A tryptophan on one of the target's helices is the landmark of this site, with an arginine beside it and a run of small and aliphatic residues just beyond. The target is a DUF309 domain-containing protein from Cyanophyceae, and the binder is a 119-residue nanobody. All structures and binding outcomes here come from computation, not measurement.

Target sequence: MDTEIPEEFWQGIDQFNQSDFYACHDTLEAIWIEAPVLDKNFYQGILQIAVGLYHLGNHNWRGAVILMGEGLNRLSNYQPDYHGIDVEQLIDETSEFLGQVQQIGTDRVSQIVLIPTSSEGQIFLRPPIIQKVQSSA

Starting nanobody: QVQLQESGGGLVQAGGSLRLSCAASGYTFSDAYMAWYRQAPGKEREFVAAIYSRGLTYYADSVKGRFTISRDNAKNTVYLQMNSLKPEDTAVYYCAAASGLTLDITYYWGQGTQVTVSS

Predicted structure:
Amino acid sequence: MDTEIPEEFWQGIDQFNQSDFYACHDTLEAIWIEAPVLDKNFYQGILQIAVGLYHLGNHNWRGAVILMGEGLNRLSNYQPDYHGIDVEQLIDETSEFLGQVQQIGTDRVSQIVLIPTSSEGQIFLRPPIIQKVQSSA
Amino acid sequence: QVQLQESGGGLVQAGGSLRLSCAASGYTFSDAYMAWYRQAPGKEREFVAAIYSRGLTYYADSVKGRFTISRDNAKNTVYLQMNSLKPEDTAVYYCAAASGLTLDITYYWGQGTQVTVSS
């Protein structure tokens, strides 16, 4: 079950972790288009979470909750880790984050910020972070 | 083209149960997000429950443990089983679907079905 990842994959992960979600989408979509069938859901799962976070930053609650949930679903078969990514951790963080976004609802989506703030009336939600697994070699 | 049709609403006493159905036509939703929303008079439409393409579910806190969303992809239908109904569940219930699992998302809404819970 071993496939190889493109070099650009780690650029996409860095973009994700820097909250550059639009760039992450572009990078991972290009990889996903050419990916082997075995890996398509892996790349699509991550890029869908990124697009969901992009939508949330634009206060699009429905886009955020739809895409984050679909991304989580696609990643479920790649647990606990795959291609050097701690998939279980990403799923756990994203699932908790998605639950918080759903409880906040459409009425308060404009109050959500993804960067720590001291402003009153804002709700800081820490975005998920993709972590690498430690190489065992 | 794409149509969502809700059914199964009605009048029920508090503590009772209802099962809503939402049948889709003009499109196969096996890979679509499906959800139920509700709207009481004079209020905004609010989220009730969602089911994702591969079975992940989410519920509003107000309905957790009482409502169950499910789907039958062969019948192109999503269901909402509502148990232990309360007067505050009174609303028009809307089925929603979304496709376009990228930057562009298309949303579809049903026409709604009335649920009335008497005390």
């Amino acid at each position: 079950m071993d496939t190889e990842i493109p070099e650009e994959f780690w650029q996409g992960i860095d973009q994700f972790n820097q909250s550059d979600f639009y760039a992450c989408h572009d990078t991972l979509e290009a990889i996903w288009i050419e990916a082997p069938v075995l890996d398509k859901n892996f790349y699509q799962g991550i890029l869908q979470i990124a697009v969901g976070l992009y939508h949330l930053g634009n206060h699009n609650w429905r886009g955020a909750v739809i895409l984050m949930g679909e991304g989580l679903n696609r990643l479920s078969n790649y647990q606990p880790d795959y291609h050097g990514i701690d998939v279980e951790q990403l799923i756990d963080e994203t699932s908790e984050f998605l639950g918080q976004v759903q409880q906040i609802g459409t009425d308060r989506v404009s109050q959500i910020v993804l960067i720590p703030t001291s402003s009153e009336g804002q709700i800081f939600l820490r975005p998920p972070i993709i972590q690498k697994v430690q190489s065992s070699a | 083209q794409v149509q969502l049709q809700e059914s199964g609403g009605g009048l029920v006493q508090a503590g009772g149960s209802l099962r809503l159905s939402c049948a889709a036509s003009g499109y196969t939703f096996s890979d679509a997000y499906m959800a139920w929303y509700r709207q009481a008079p004079g209020k905004e439409r609010e989220f009730v429950a969602a089911i994702y393409s591969r079975g992940l579910t989410y519920y509003a806190d107000s309905v957790k443990g009482r409502f169950t969303i499910s789907r039958d992809n062969a019948k192109n239908t999503v269901y909402l089983q509502m148990n232990s109904l309360k007067p505050e569940d009174t609303a028009v219930y809307y089925c929603a679907a979304a496709s376009g699992l990228t930057l562009d998302i298309t949303y579809y809404w049903g026409q709604g079905t009335q649920v009335t819970v008497s005390s």

Numbering runs sequentially along each chain, not by an antibody scheme. Each candidate is made from the baseline, the best design so far.

The first candidate is Y58F+Y107N. Binder Y58, in CDR2, rests against target G99 and Q102, while Y107, in CDR3, lies on target R62 and I66 and hydrogen-bonds to the G63 backbone. The predicted outcome is a loss of affinity, and no reliable pose emerges. Asparagine probably cannot cover the surface that a ring does, though the two edits are not separated here.

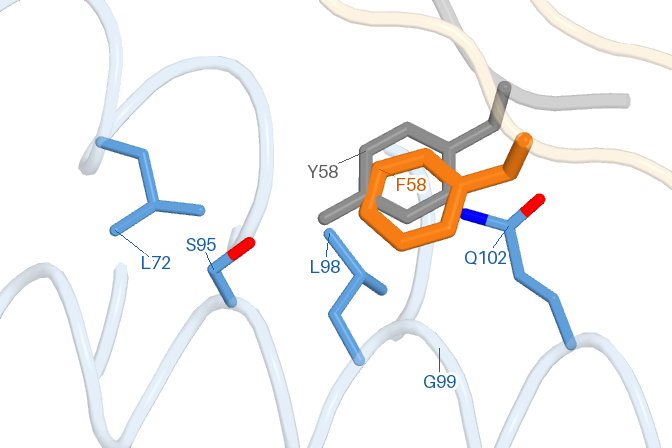
Y58F, with the old side chain in gray, the new one in orange, and target L72, S95, L98, G99 and Q102 in blue. In every panel, a dashed line is a polar contact in that particular model; the description keeps to bonds found in a majority of the models.

L103F enlarges a CDR3 leucine that sits among target Y22, H25, V51 and Y54. Modelled binding is on par with the baseline, so the edit is not kept. Phenylalanine meets the same residues, suggesting that this largely aromatic patch accepts either hydrophobic shape.

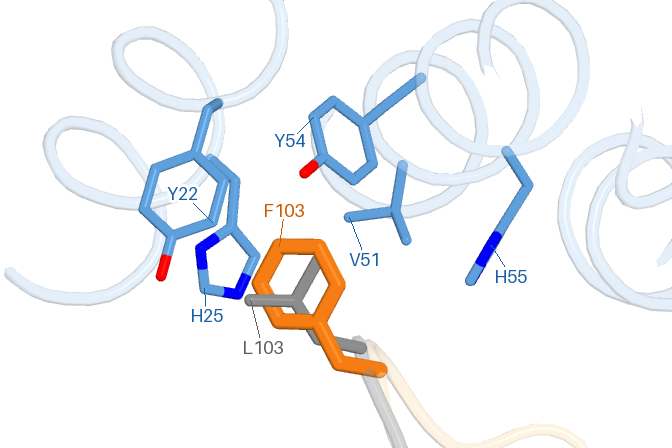
L103F among target Y22, H25, V51, Y54 and H55.

Y52R+R54G+L101D spans CDR2 and CDR3. Binder Y52 lies along target V65, I66, G69 and E70 and hydrogen-bonds to the V65 backbone. Binder R54 touches target N73 and the like-charged R74, and binder L101 grazes target Q48, L67 and R74. Introducing these edits sharply decreases predicted affinity, leaving no dependable pose. Losing a flat ring against the helix is one plausible cause among several.

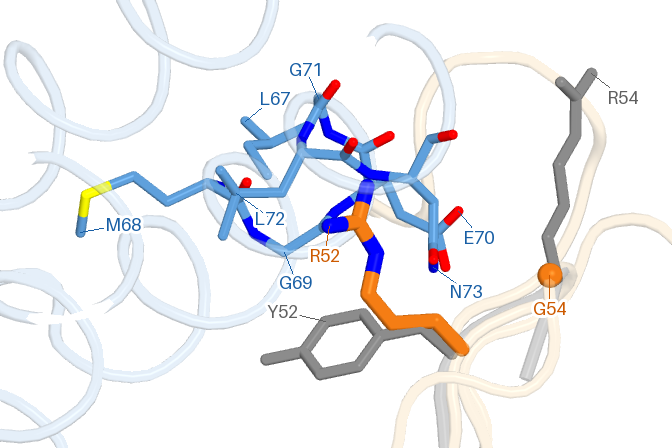
Y52R+R54G laid onto the baseline pose, beside target L67 through N73.

Y107F removes the hydroxyl from the CDR3 tyrosine that covers target R62 and I66 and bonds to the G63 backbone. The prediction is essentially no change in affinity, and the baseline stands. The ring keeps both packing partners, while the hydrogen bond disappears, as does the contact of binder Y58 with target G99. The ring appears to matter more than its hydroxyl.

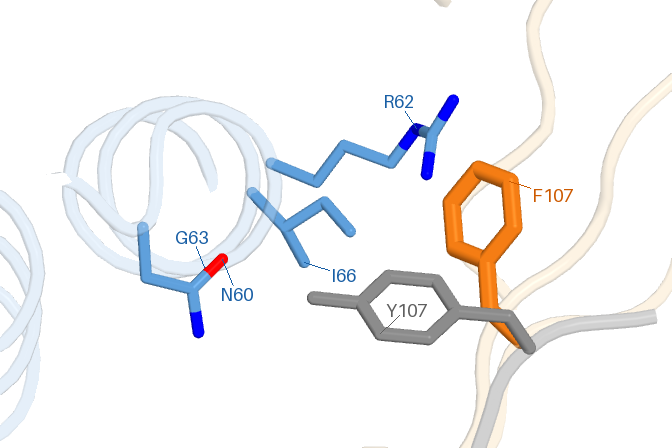
Y107F beside target N60, R62, G63 and I66.

Y33N+L101I+T102E replaces a CDR1 tyrosine resting on target I66 and two lightly engaged CDR3 residues: L101, near target Q48, L67 and R74, and T102, near target V51, H55 and L67. Computed binding is far worse than that of the baseline. The pose is uncertain, but lost aromatic cover or a new charge near hydrophobic residues could be responsible.

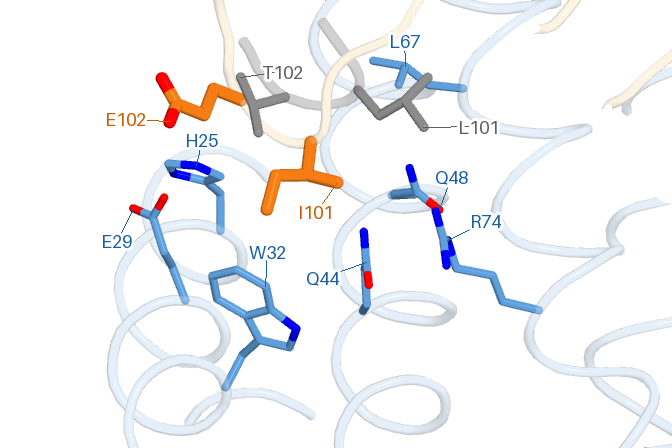
L101I+T102E with target H25, E29, W32, Q44, Q48, L67 and R74.

In A32K+S53P+Y59D, binder A32 in CDR1 only brushes target E70, binder S53 in CDR2 hydrogen-bonds to that glutamate through both backbone and side chain, and binder Y59 has no steady partner. The edits greatly reduce expected affinity, and the nanobody cannot be placed with confidence. Proline has neither an amide hydrogen nor a hydroxyl, so it cannot bond as the serine does, although the new charges may also contribute.

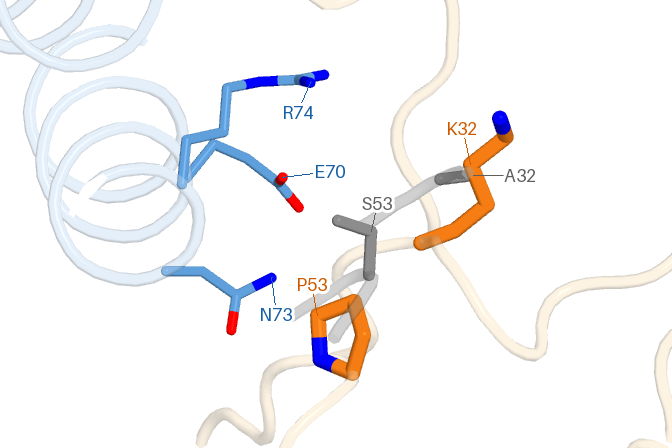
A32K+S53P near target E70, N73 and R74.

Y33M+S53R+L101Y edits all three loops, at binder Y33 (on target I66), S53 (bonded to target E70) and L101 (skimming target Q48, L67 and R74). The predicted outcome is a large loss of affinity, with no trustworthy pose. Arginine could complement target E70 in charge but may be too long for the space; no single edit can be blamed.

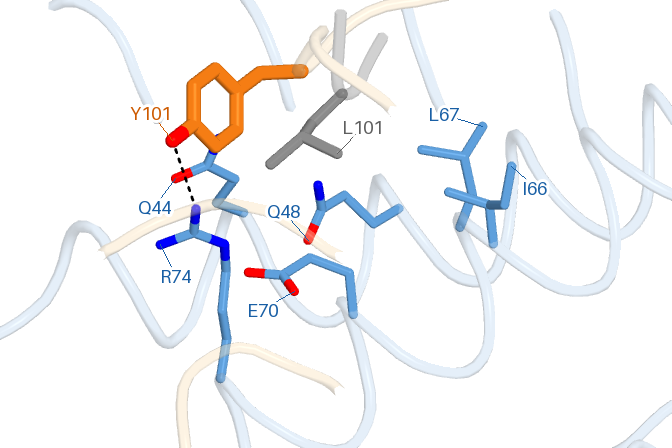
L101Y with target Q44, Q48, I66, L67, E70 and R74.

A98G removes a CDR3 methyl group that presses on target I66. Predicted binding is better than that of the baseline, and A98G is carried forward. Glycine hardly reaches I66, but the framework gains contacts: binder E44 meets target D107, and the backbone of binder D61 hydrogen-bonds to target Q103. Extra room or flexibility may let the nanobody settle a little differently.

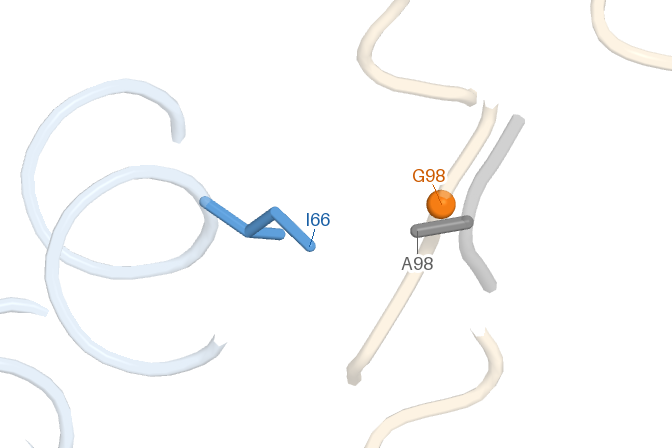
A98G beside target I66.

L101D+I105K puts two charges into CDR3. In the new baseline, binder L101 lightly touches target W32, Q44, Q48 and L67, and binder I105 sits against target G63 and L67. Introducing the pair decreases modelled affinity steeply. No reliable pose is found, and the cost of burying charge against a nonpolar surface is a likely reason.

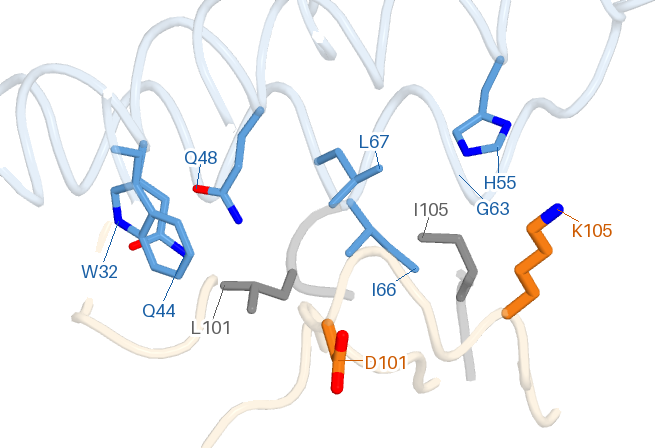
L101D+I105K with target W32, Q44, Q48, H55, G63, I66 and L67.

S53D+G100H changes the CDR2 serine bonded to target E70 and a CDR3 glycine whose backbone bonds to target Q48. A large loss of affinity is predicted, and the pose is unresolved. Aspartate may repel the glutamate, histidine may crowd the loop, or both.

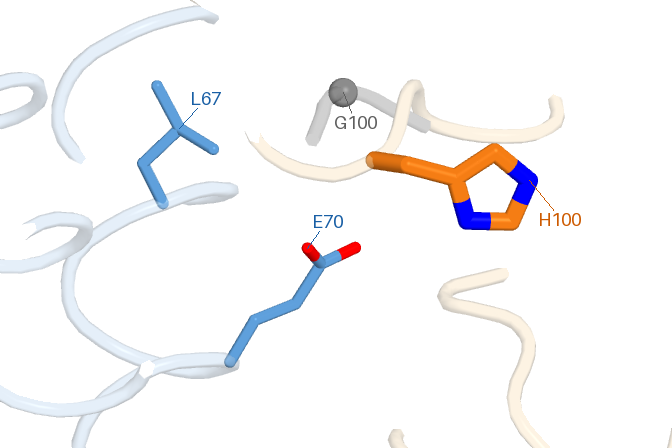
G100H near target L67 and E70.

Y107H puts a smaller, more polar ring where the binder's tyrosine lies on target R62 and I66. Binding is computed to be far worse than that of the baseline, without a dependable pose. Since phenylalanine is tolerated in the starting design, this position seems to need a larger, more hydrophobic face than histidine offers.

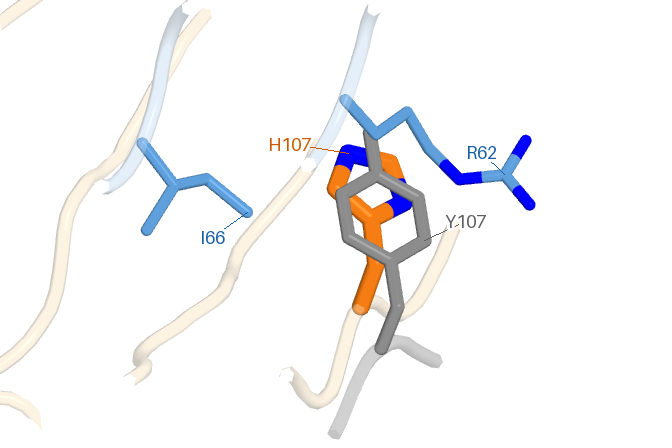
Y107H beside target R62 and I66.

R54E+Y58F+G98I comes next. Binder R54 touches target N73, bonds to it through the backbone and lies near the positive target R74. Binder Y58 now bonds to target S95 and rests on L98, G99 and Q102, while binder G98 grazes target I66. These edits strongly decrease predicted affinity and leave the placement uncertain. Given the preference for glycine over alanine at binder position 98, bulky isoleucine is a reasonable suspect, though it is not tested alone.

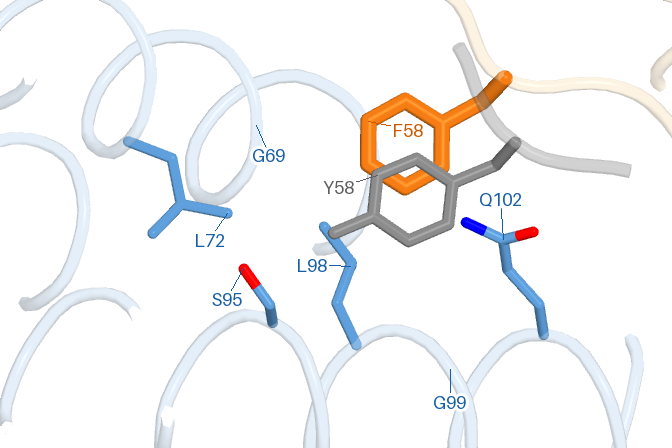
Y58F with target G69, L72, S95, L98, G99 and Q102.

G100S adds a small polar side chain to the CDR3 glycine whose backbone bonds to target Q48. The predicted outcome is a loss of affinity. Serine lies against target L67, and the Q48 bond is gone. A hydroxyl beside a leucine is probably poor compensation for that bond.

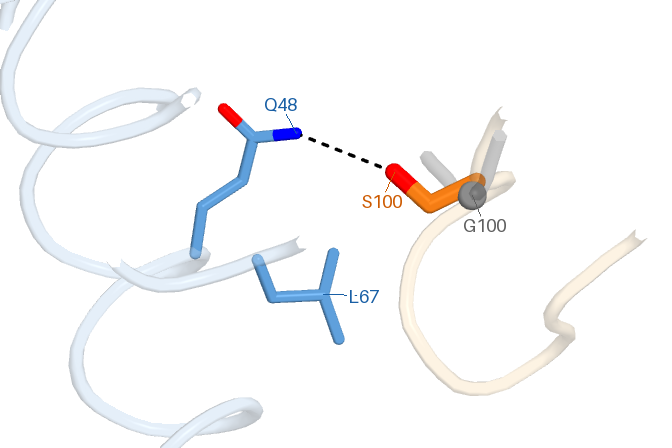
G100S with target Q48 and L67.

L56R+L103F replaces two binder leucines. L56, in CDR2, leans on target L72; L103 sits among target Y22, H25, V51 and Y54, with a backbone bond to target H55. Modelled binding is better than that of the baseline, and both edits are kept.

The new side chains retain those packing partners, without the H55 bond. Elsewhere, binder Y33 bonds to target Q102, binder R45 forms a salt bridge with target D107, and binder Y52 trades target I66 and E70 for L98. Binder S53 loses its backbone bond to target E70. L103F alone is neutral in the starting design, which hints at L56R or the combination, but the baselines differ.

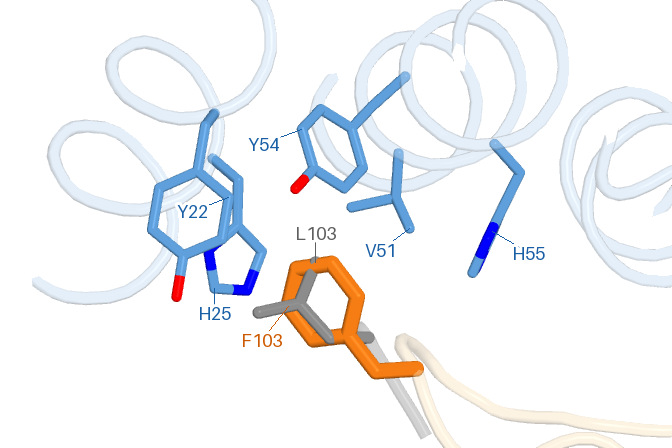
L103F with target Y22, H25, V51, Y54 and H55.

Y58I puts a branched aliphatic side chain in place of the CDR2 tyrosine that bonds to target S95 and covers S95, L98 and G99. Introducing it greatly decreases expected affinity, and no convincing pose remains. The target's glycine likely leaves a shallow surface that suits a flat ring better than isoleucine.

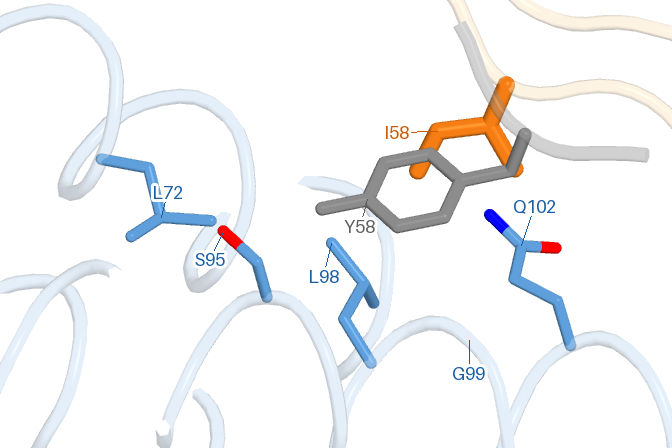
Y58I with target L72, S95, L98, G99 and Q102.

Y58F+G100A+Y107F edits that same tyrosine, along with binder G100, now skimming target Q48, I66, L67 and E70, and binder Y107, on target R62 and I66. The predicted outcome is a gain of affinity, and all three edits are kept.

Binder F58 covers target S95, L98, G99 and Q102, binder A100 meets target I66 and L67, and binder F107 lies on target W61 and R62. Binder R56 also gains a hydrogen bond to target S76. The binder loses its R45 salt bridge, its L101 backbone bond to target Q48 and its I105 contact with target R62. Better nonpolar packing plausibly outweighs these losses, though the credit belongs to the set.

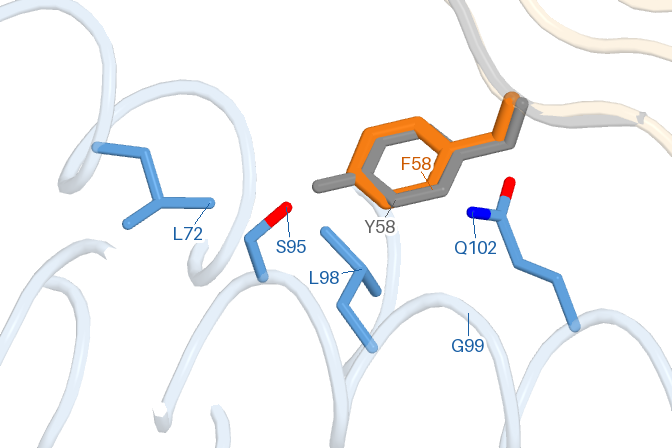
Y58F beside target L72, S95, L98, G99 and Q102.

The best design overall is L56R+Y58F+A98G+G100A+L103F+Y107F. It is predicted to bind far better than the starting nanobody, with a confidently modelled interface.

Final nanobody: QVQLQESGGGLVQAGGSLRLSCAASGYTFSDAYMAWYRQAPGKEREFVAAIYSRGRTFYADSVKGRFTISRDNAKNTVYLQMNSLKPEDTAVYYCAAGSALTFDITFYWGQGTQVTVSS

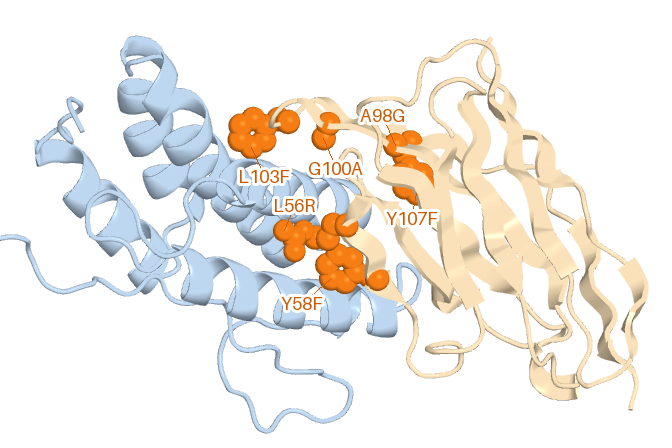
The final complex, with the target in pale blue, the binder in pale orange and the side chains that differ from the start as orange spheres.

Against this target, the predictions favor flat hydrophobic rings laid on the helices. Binder position 58 takes phenylalanine or tyrosine over target S95, L98 and G99, and position 107 takes either against target R62. Binder position 103 accepts leucine or phenylalanine in the patch around target Y22 and Y54. Near target I66 and L67, small CDR3 residues are favored: glycine at 98, and glycine or alanine at 100. Arginine fits at binder position 56, reaching target L72 and S76.

Binder Y33, Y52, I105 and S53, the small hydrogen-bond donor facing target E70, look worth preserving, though that evidence comes only from combined edits. The predictions argue against isoleucine at binder position 58, histidine at 107 and serine at 100. More tentatively, they also disfavor bulk at 98 and charged CDR3 side chains facing target L67.